# Designing a minibinder against YoeB

The starting design was a 63-residue minibinder against the bacterial endoribonuclease YoeB.

Target: MAAQSSLSGLHPRDAVFHPEFQEDLIFWVETDRKTALRAFRLIEEIVRDPYSGIGKPEPLRYLAPNTWSRRLTQEHRIVYLVSDDRIDFLQARYHY

Starting binder: MTKKEQLKKLLKILLDEIEGLSGVIAFIDEDGELVDLSEIKEKYKNKSINELIDKYLEEKEEQ

Here is the predicted structure of the unmutated complex.
């Protein structure tokens, strides 16, 4: 009885990129190509399965319901909000 | 401001390259409204992510 993420397999989620996330990605493109490329791969992985995969997905329940992070580097994370029909990408720098 | 706008547009093209995912990709501005990328998508279609990054950095240095 594993119905918990089956709804995401019925139709794809939209990816919505917020301004702060956009600026953070520009930062990585300008300063560290390797990290920028990893961020693009993480975005793809997150949309496909927001709850498992590379970068040690972890819920940030103390911030808000359905908010998750993945490790981008040792000091930086991608922070995203998961809904049934979309994923909102919020930040890609910091998160102490 | 024109420079910041160009950078944001190039970033949105880079994120659109991921559009091969099975979902719709949307960009919102600081007012929360969807950004129209149709003209820029045509200009940069068929480019790899690394080519787009190279173009972005080249154009930034010329500024």
């Amino acid at each position: 009885m594993a119905a918990q993420s089956s709804l995401s397999g019925l139709h794809p989620r939209d990816a919505v990129f917020h301004p702060e996330f956009q600026e953070d990605l520009i930062f990585w493109v300008e300063t560290d190509r390797k990290t920028a490329l990893r961020a693009f791969r993480l975005i793809e992985e997150i949309v496909r399965d927001p709850y498992s995969g590379i970068g040690k997905p972890e819920p940030l329940r103390y911030l808000a319901p359905n908010t998750w992070s993945r490790r981008l580097t040792q000091e930086h994370r991608i922070v995203y909000l998961v809904s049934d029909d979309r994923i909102d990408f919020l930040q890609a720098r910091y998160h102490y | 401001m024109t420079k910041k706008e160009q950078l944001k547009k190039l970033l949105k093209i880079l994120l659109d390259e991921i559009e091969g995912l099975s979902g719709v990709i949307a960009f919102i501005d600081e007012d929360g409204e969807l950004v129209d990328l149709s003209e820029i998508k045509e200009k940069y279609k068929n480019k790899s992510i690394n080519e787009l990054i190279d173009k972005y950095l080249e154009e930034k240095e010329e500024q």

All structures were computed, and each swap's effect was inferred from a model's assessment of the interface rather than measured.

The binder's first helix laid L7, L11, L14, L15 and I18 across a largely hydrophobic target surface including F17, L25, I26, F40 and I43. Binder residues 24–28 paired, backbone to backbone, with the target strand at A15 and F17. The third helix reached target V29, E30 and R33.

Each design below made swaps in the incumbent, the best binder so far.

## Design 1: D16T + A26W

D16, in the first helix, had no stable target contact, while strand residue A26 made backbone hydrogen bonds to target A15 and F17. The pair was predicted to improve binding and became the incumbent. W26 kept those bonds, lay against target D14 and V16, and hydrogen-bonded to D14. T16 stayed unengaged, so the indole's added coverage may have helped.

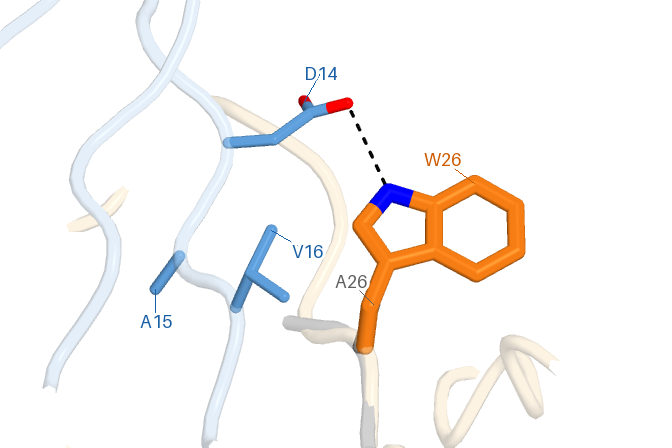
A26W, with the old side chain gray, the new one orange, and target D14, A15 and V16 blue. Each close-up shows one of several predicted models, with close polar atoms joined by dashes; the discussion ignores those that don't recur across predictions.

## Design 2: K8F + W26A

Helical K8 formed a salt bridge with target E23, and W26 covered target D14 and V16. Predicted affinity fell. F8 found no lasting partner and A26 kept only its backbone bonds, so either loss could have mattered.

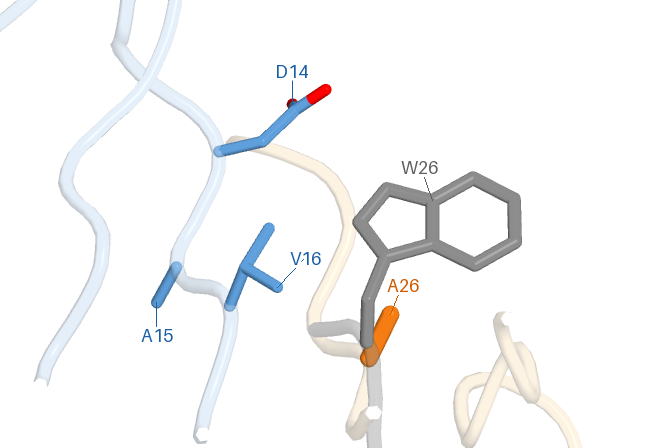
W26A beside target D14, A15 and V16.

## Design 3: L14I + V24N

Helical L14 touched target F40, while loop residue V24 bonded through its backbone to target D14 and A15. Predicted binding hardly changed, and the incumbent stayed. Both replacements kept these contacts, plausibly because isoleucine remains hydrophobic and backbone bonds can survive a change of side chain.

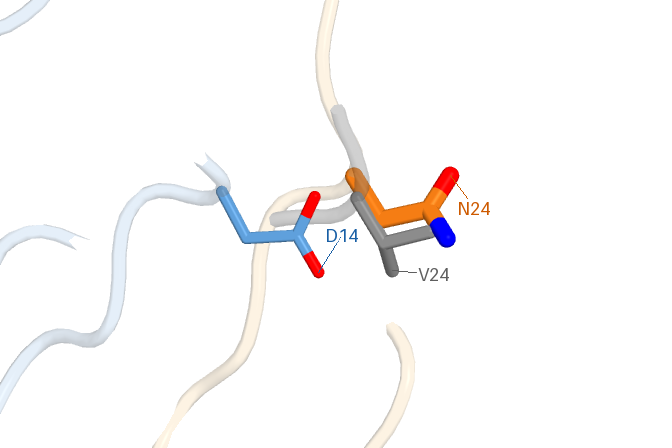
V24N beside target D14.

## Design 4: T16S + W26A

T16 lacked a regular partner, whereas W26 rested on target D14 and V16. This design was predicted to bind worse. S16 was equally unengaged, making the lost indole contacts the likelier cause in this setting.

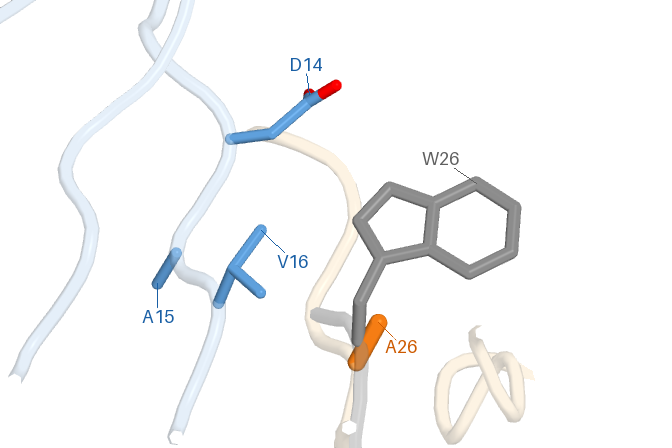
W26A near target D14, A15 and V16.

## Design 5: G20Q + G23W

In the loop after the first helix, G20 grazed target V47 and R48, and G23 grazed target P12, R13 and D14. The swaps were predicted to impair binding. Neither new side chain settled on the target, and binder V24 lost its hydrogen bond to target D14. The loop may need conformations that glycine adopts most easily.

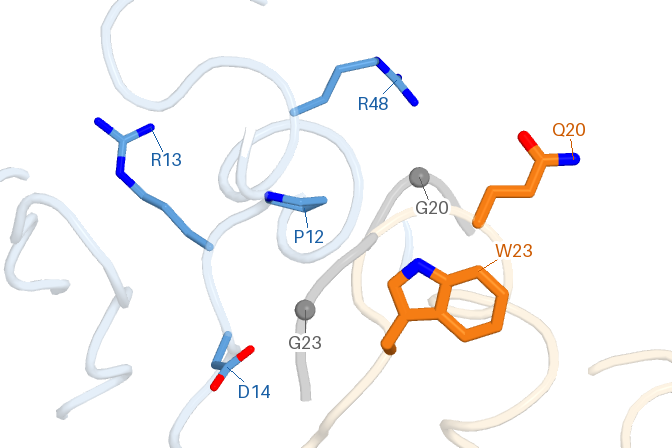
G20Q + G23W with target P12, R13, D14 and R48.

## Design 6: Q6K + V24I

Q6, in the first helix, had no persistent contact; V24 met target D14 and A15. Predicted affinity rose, and both swaps were carried forward. K6 gained no partner and I24 retained the backbone bonds, so the contacts do not explain the gain.

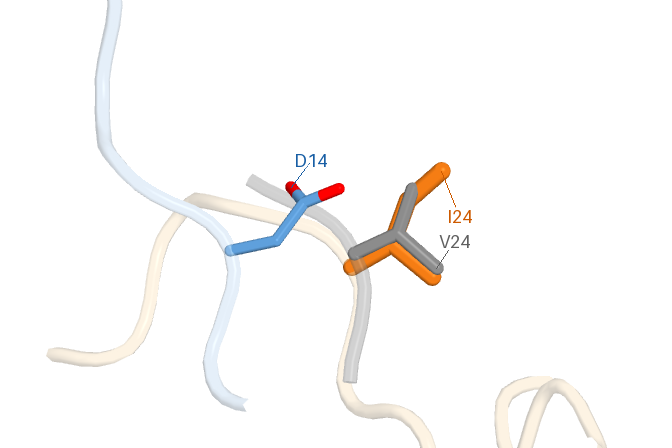
V24I beside target D14.

## Design 7: L21I + W26A

Loop residue L21 lay against target A15 and V47, and W26 against target D14 and V16. The result was predicted to bind worse. I21 preserved leucine's contacts, again suggesting a cost to removing the indole here.

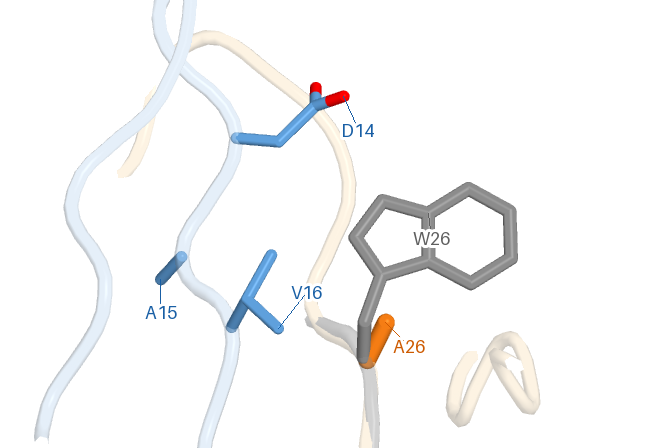
W26A with target D14, A15 and V16.

## Design 8: I18L + S22P + W26A + D31N

Helical I18 touched target I43 and E44, loop residue S22 touched target P12, and W26 covered target D14 and V16. D31, in another loop, was unengaged. Together the swaps were predicted to improve binding, giving a new incumbent.

L18 and P22 kept their predecessors' partners, A26 held only backbone bonds, and N31 stayed free. The binder shifted, bringing its K3 to target Q22 and E23. Proline may have stiffened the loop, but no swap was isolated. Tryptophan was evidently dispensable in this combination.

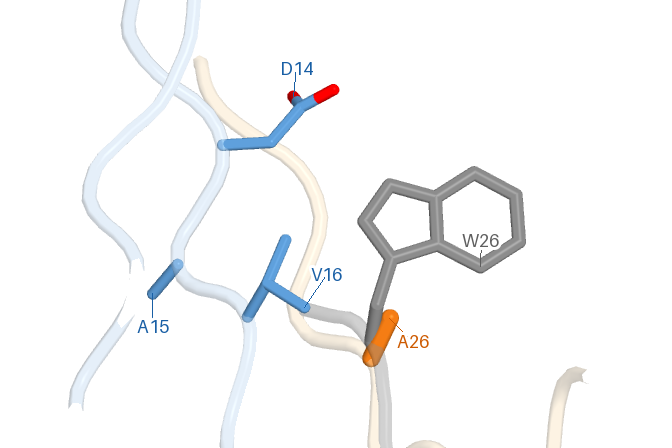
W26A alongside target D14, A15 and V16.

## Design 9: L34I + S38N

Neither L34, in the second strand, nor S38, in the second helix, consistently reached the target. Predicted affinity held about level, and the swaps were not kept. Their replacements also stayed off the interface, which probably explains the tolerance.

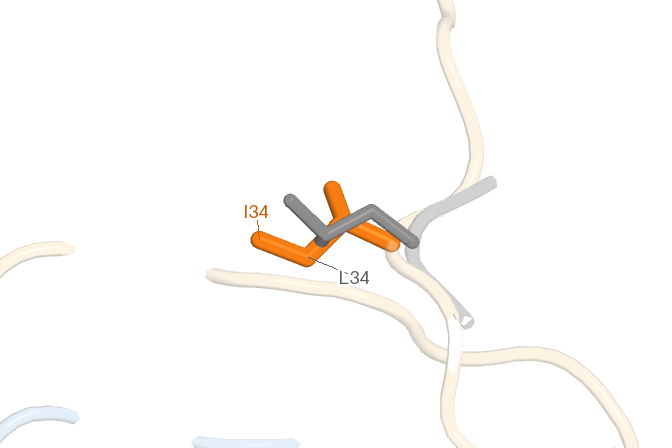
L34I, with no target residue close enough to draw.

## Design 10: S38N + K47M

S38 and loop residue K47 both lacked stable target contacts. Predicted affinity fell sharply. N38 and M47 made none either, although binder K3 lost its hydrogen bond to target Q22 amid other rearrangements. Design 9 casts suspicion on K47M, but the contacts offer no clear mechanism.

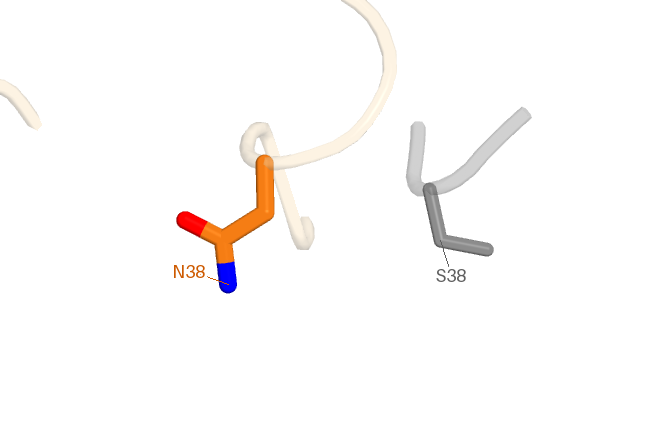
S38N, with the old binder overlaid on the new pose and no target residue nearby.

## Design 11: E17S + I24V

Helical E17 touched target F40 and the similarly charged E44; I24 met target D14 and A15. Binding was predicted to be much the same, so the incumbent remained. V24 kept the contacts, while S17 only brushed glutamate's former partners. Reduced repulsion may have offset lost packing.

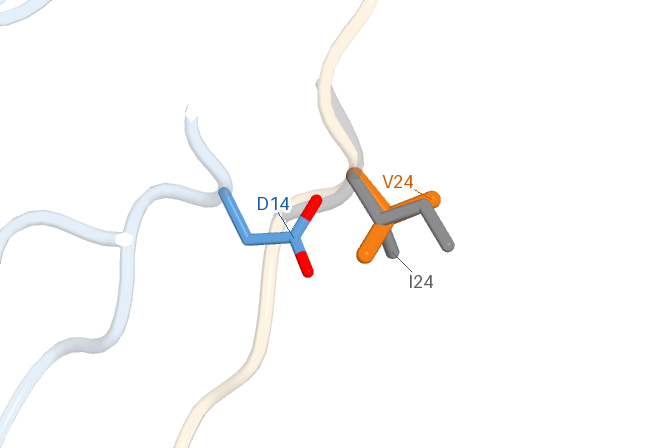
I24V beside target D14.

## Design 12: G23R + I53W

G23 skimmed target R13 and D14, and I53, in the third helix, touched target L37. The pair was predicted to impair binding. Yet W53 spread over target V29, R33, A36, L37 and F40 and hydrogen-bonded to the V29 backbone, while R23 remained peripheral. Losing glycine may have outweighed that packing, consistent with design 5, though the bulky tryptophan could also be responsible.

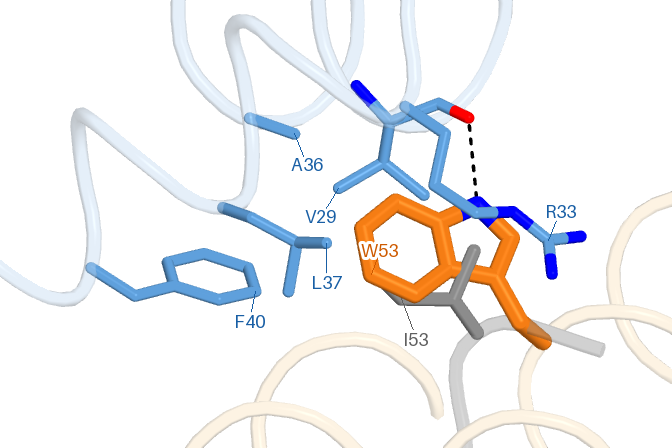
I53W among target V29, R33, A36, L37 and F40.

## Design 13: L7V + N50R

L7, in the first helix, touched target Q22. N50, in the third, hydrogen-bonded to target R33 and leaned on L37. This design was predicted to bind far better and became the incumbent.

Neither V7 nor R50 held a steady contact. Instead the binder repositioned: its M1 reached target I26, and its K6 met target Q22 and the P19 backbone, while its K3 let go. Releasing the old contacts may have allowed a better overall fit.

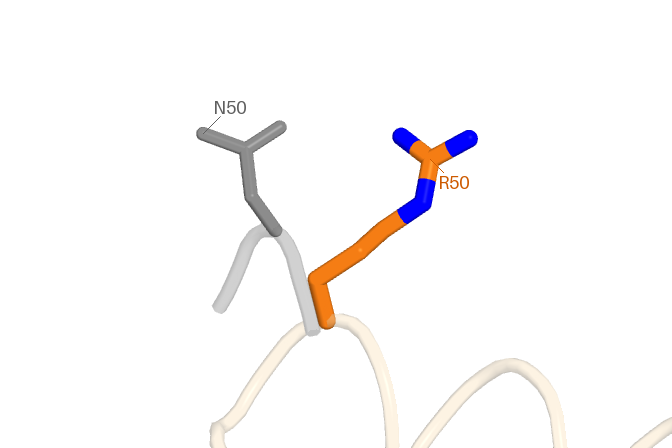
N50R, with the old binder overlaid on the new pose and no target residue nearby.

## Design 14: E17S + L18I + L21I + I24P

E17 touched target F40; L18, target F17, F40 and I43; and L21, target I43, E44 and V47. I24 bonded to target D14 and A15. Predicted affinity dropped steeply. In a shifted pose, S17 disengaged, I18 lost target F17, and I21 kept only target V47. P24 lost the hydrogen bond to target D14, as might be expected without a backbone NH. Any of these losses could have contributed.

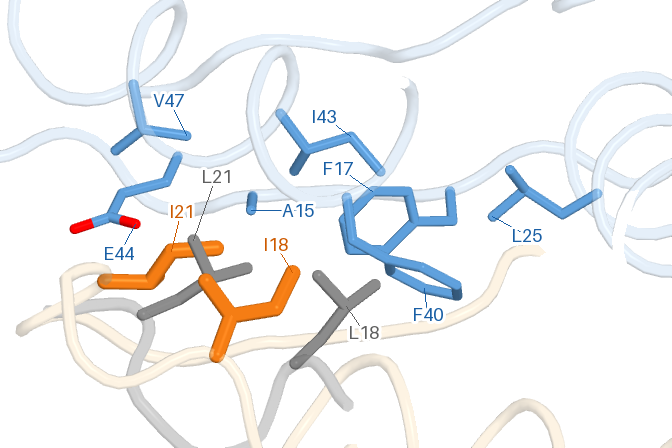
L18I + L21I with target A15, F17, L25, F40, I43, E44 and V47.

## Design 15: I13V + L18V

From the first helix, I13 nestled against target L25, I26, V29 and F40, and L18 against target F17, F40 and I43. The swaps were predicted to impair binding severely. No reliable pose emerged, so new contacts could not be assigned. The smaller valines may have underfilled the interface or weakened the helix.

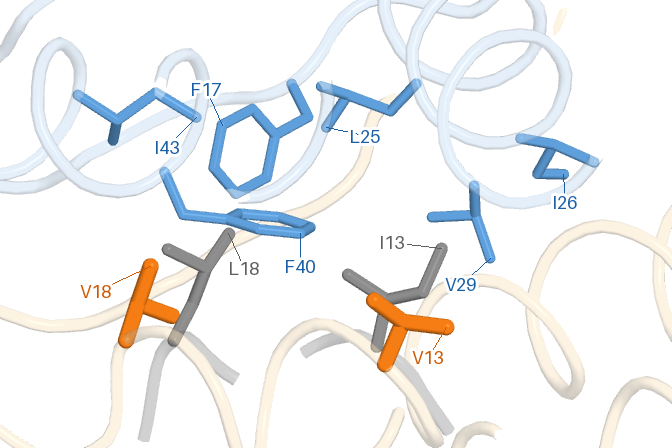
I13V + L18V with target F17, L25, I26, V29, F40 and I43.

## Design 16: K9R + L14I + E17S + I28T

Helical K9 formed a salt bridge with target E30, while L14 and E17 touched target F17 and F40, respectively. Strand residue I28 covered target V16, H18 and P19. The combination was predicted to bind far worse. The binder moved, R9 disengaged, and T28 retained only backbone bonds. Those losses apparently outweighed I14's added contact with target F40 and S17's hydrogen bond to that residue's backbone.

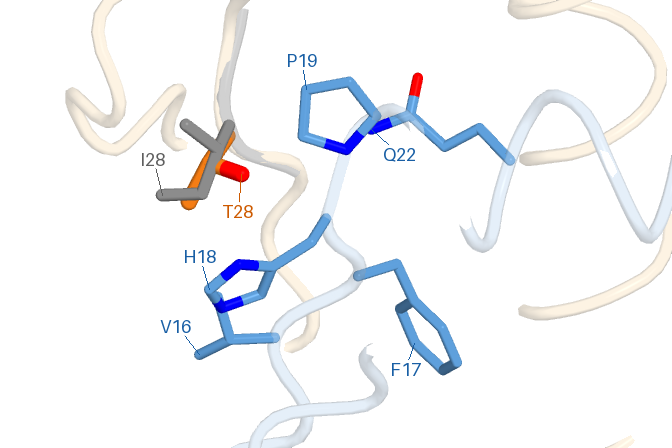
I28T with target V16, F17, H18, P19 and Q22.

## Design 17: P22Q + F27W

P22 sat against target P12 and V47, and strand residue F27 against target F17. Predicted affinity fell greatly. The new glutamine kept only target P12, and W27 met target Q22 instead of F17 as the pose shifted. A looser loop or an oversized ring could have disturbed the fit.

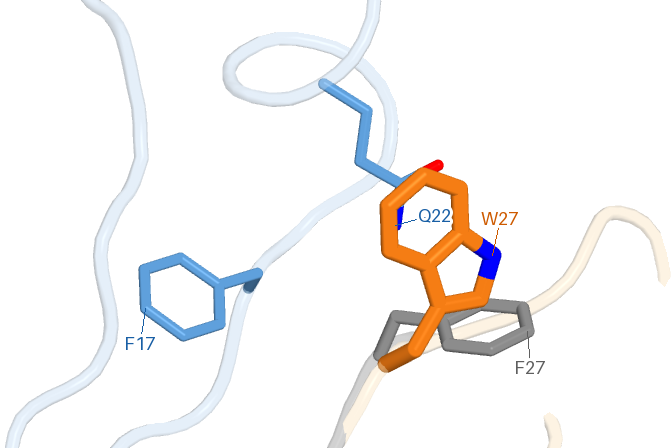
F27W beside target F17 and Q22.

## Design 18: I24V + F27Y

I24 met target D14 and A15, and F27 touched target F17. Binding was predicted to be much worse. Both replacements kept these contacts, but the binder shifted, separating its M1 from target I26 and its K6 from target P19 and Q22. Since I24V was tolerated in design 11, tyrosine's hydroxyl is the likelier, though unproven, cause.

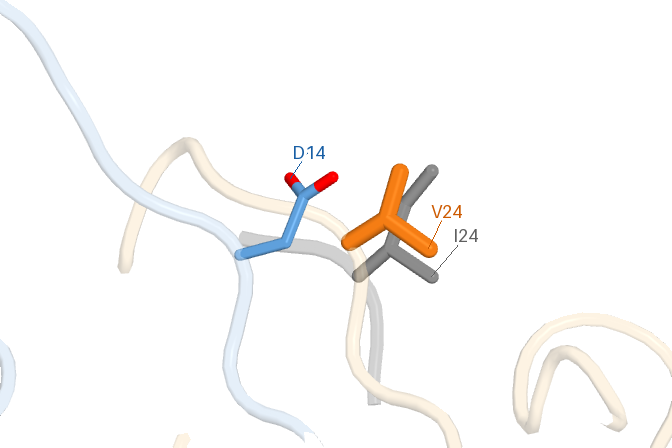
I24V next to target D14.

## What YoeB wants from a binder

Design 13 was the best overall, predicted to bind far better than the start. It carried Q6K + L7V + D16T + I18L + S22P + V24I + D31N + N50R.

Final binder: MTKKEKVKKLLKILLTELEGLPGIIAFIDENGELVDLSEIKEKYKNKSIRELIDKYLEEKEEQ

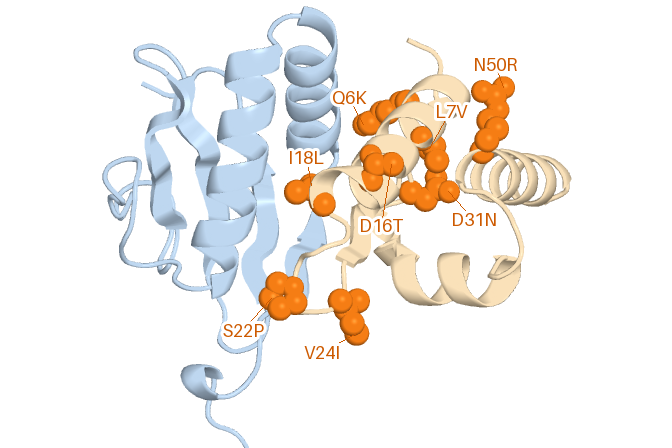
The final complex, with the target pale blue, the binder pale orange, and side chains changed from the start as orange spheres.

The predictions favored substantial hydrophobic side chains at binder I13, L14, L18 and L21, covering the target surface around F17, F40, I43 and V47. Binder I24, A26 and I28 supplied backbone pairing, with phenylalanine at 27 against target F17 and proline at 22 against target P12. Binder lysines 6 and 9 complemented target E23 and E30.

The predictions argued against shrinking binder residues 13 and 18 together, replacing G23, enlarging F27 or making position 28 polar, though each warning came from combined swaps. They also favored overall fit over added contacts: the largest predicted gain came from swapping residues that then left the interface.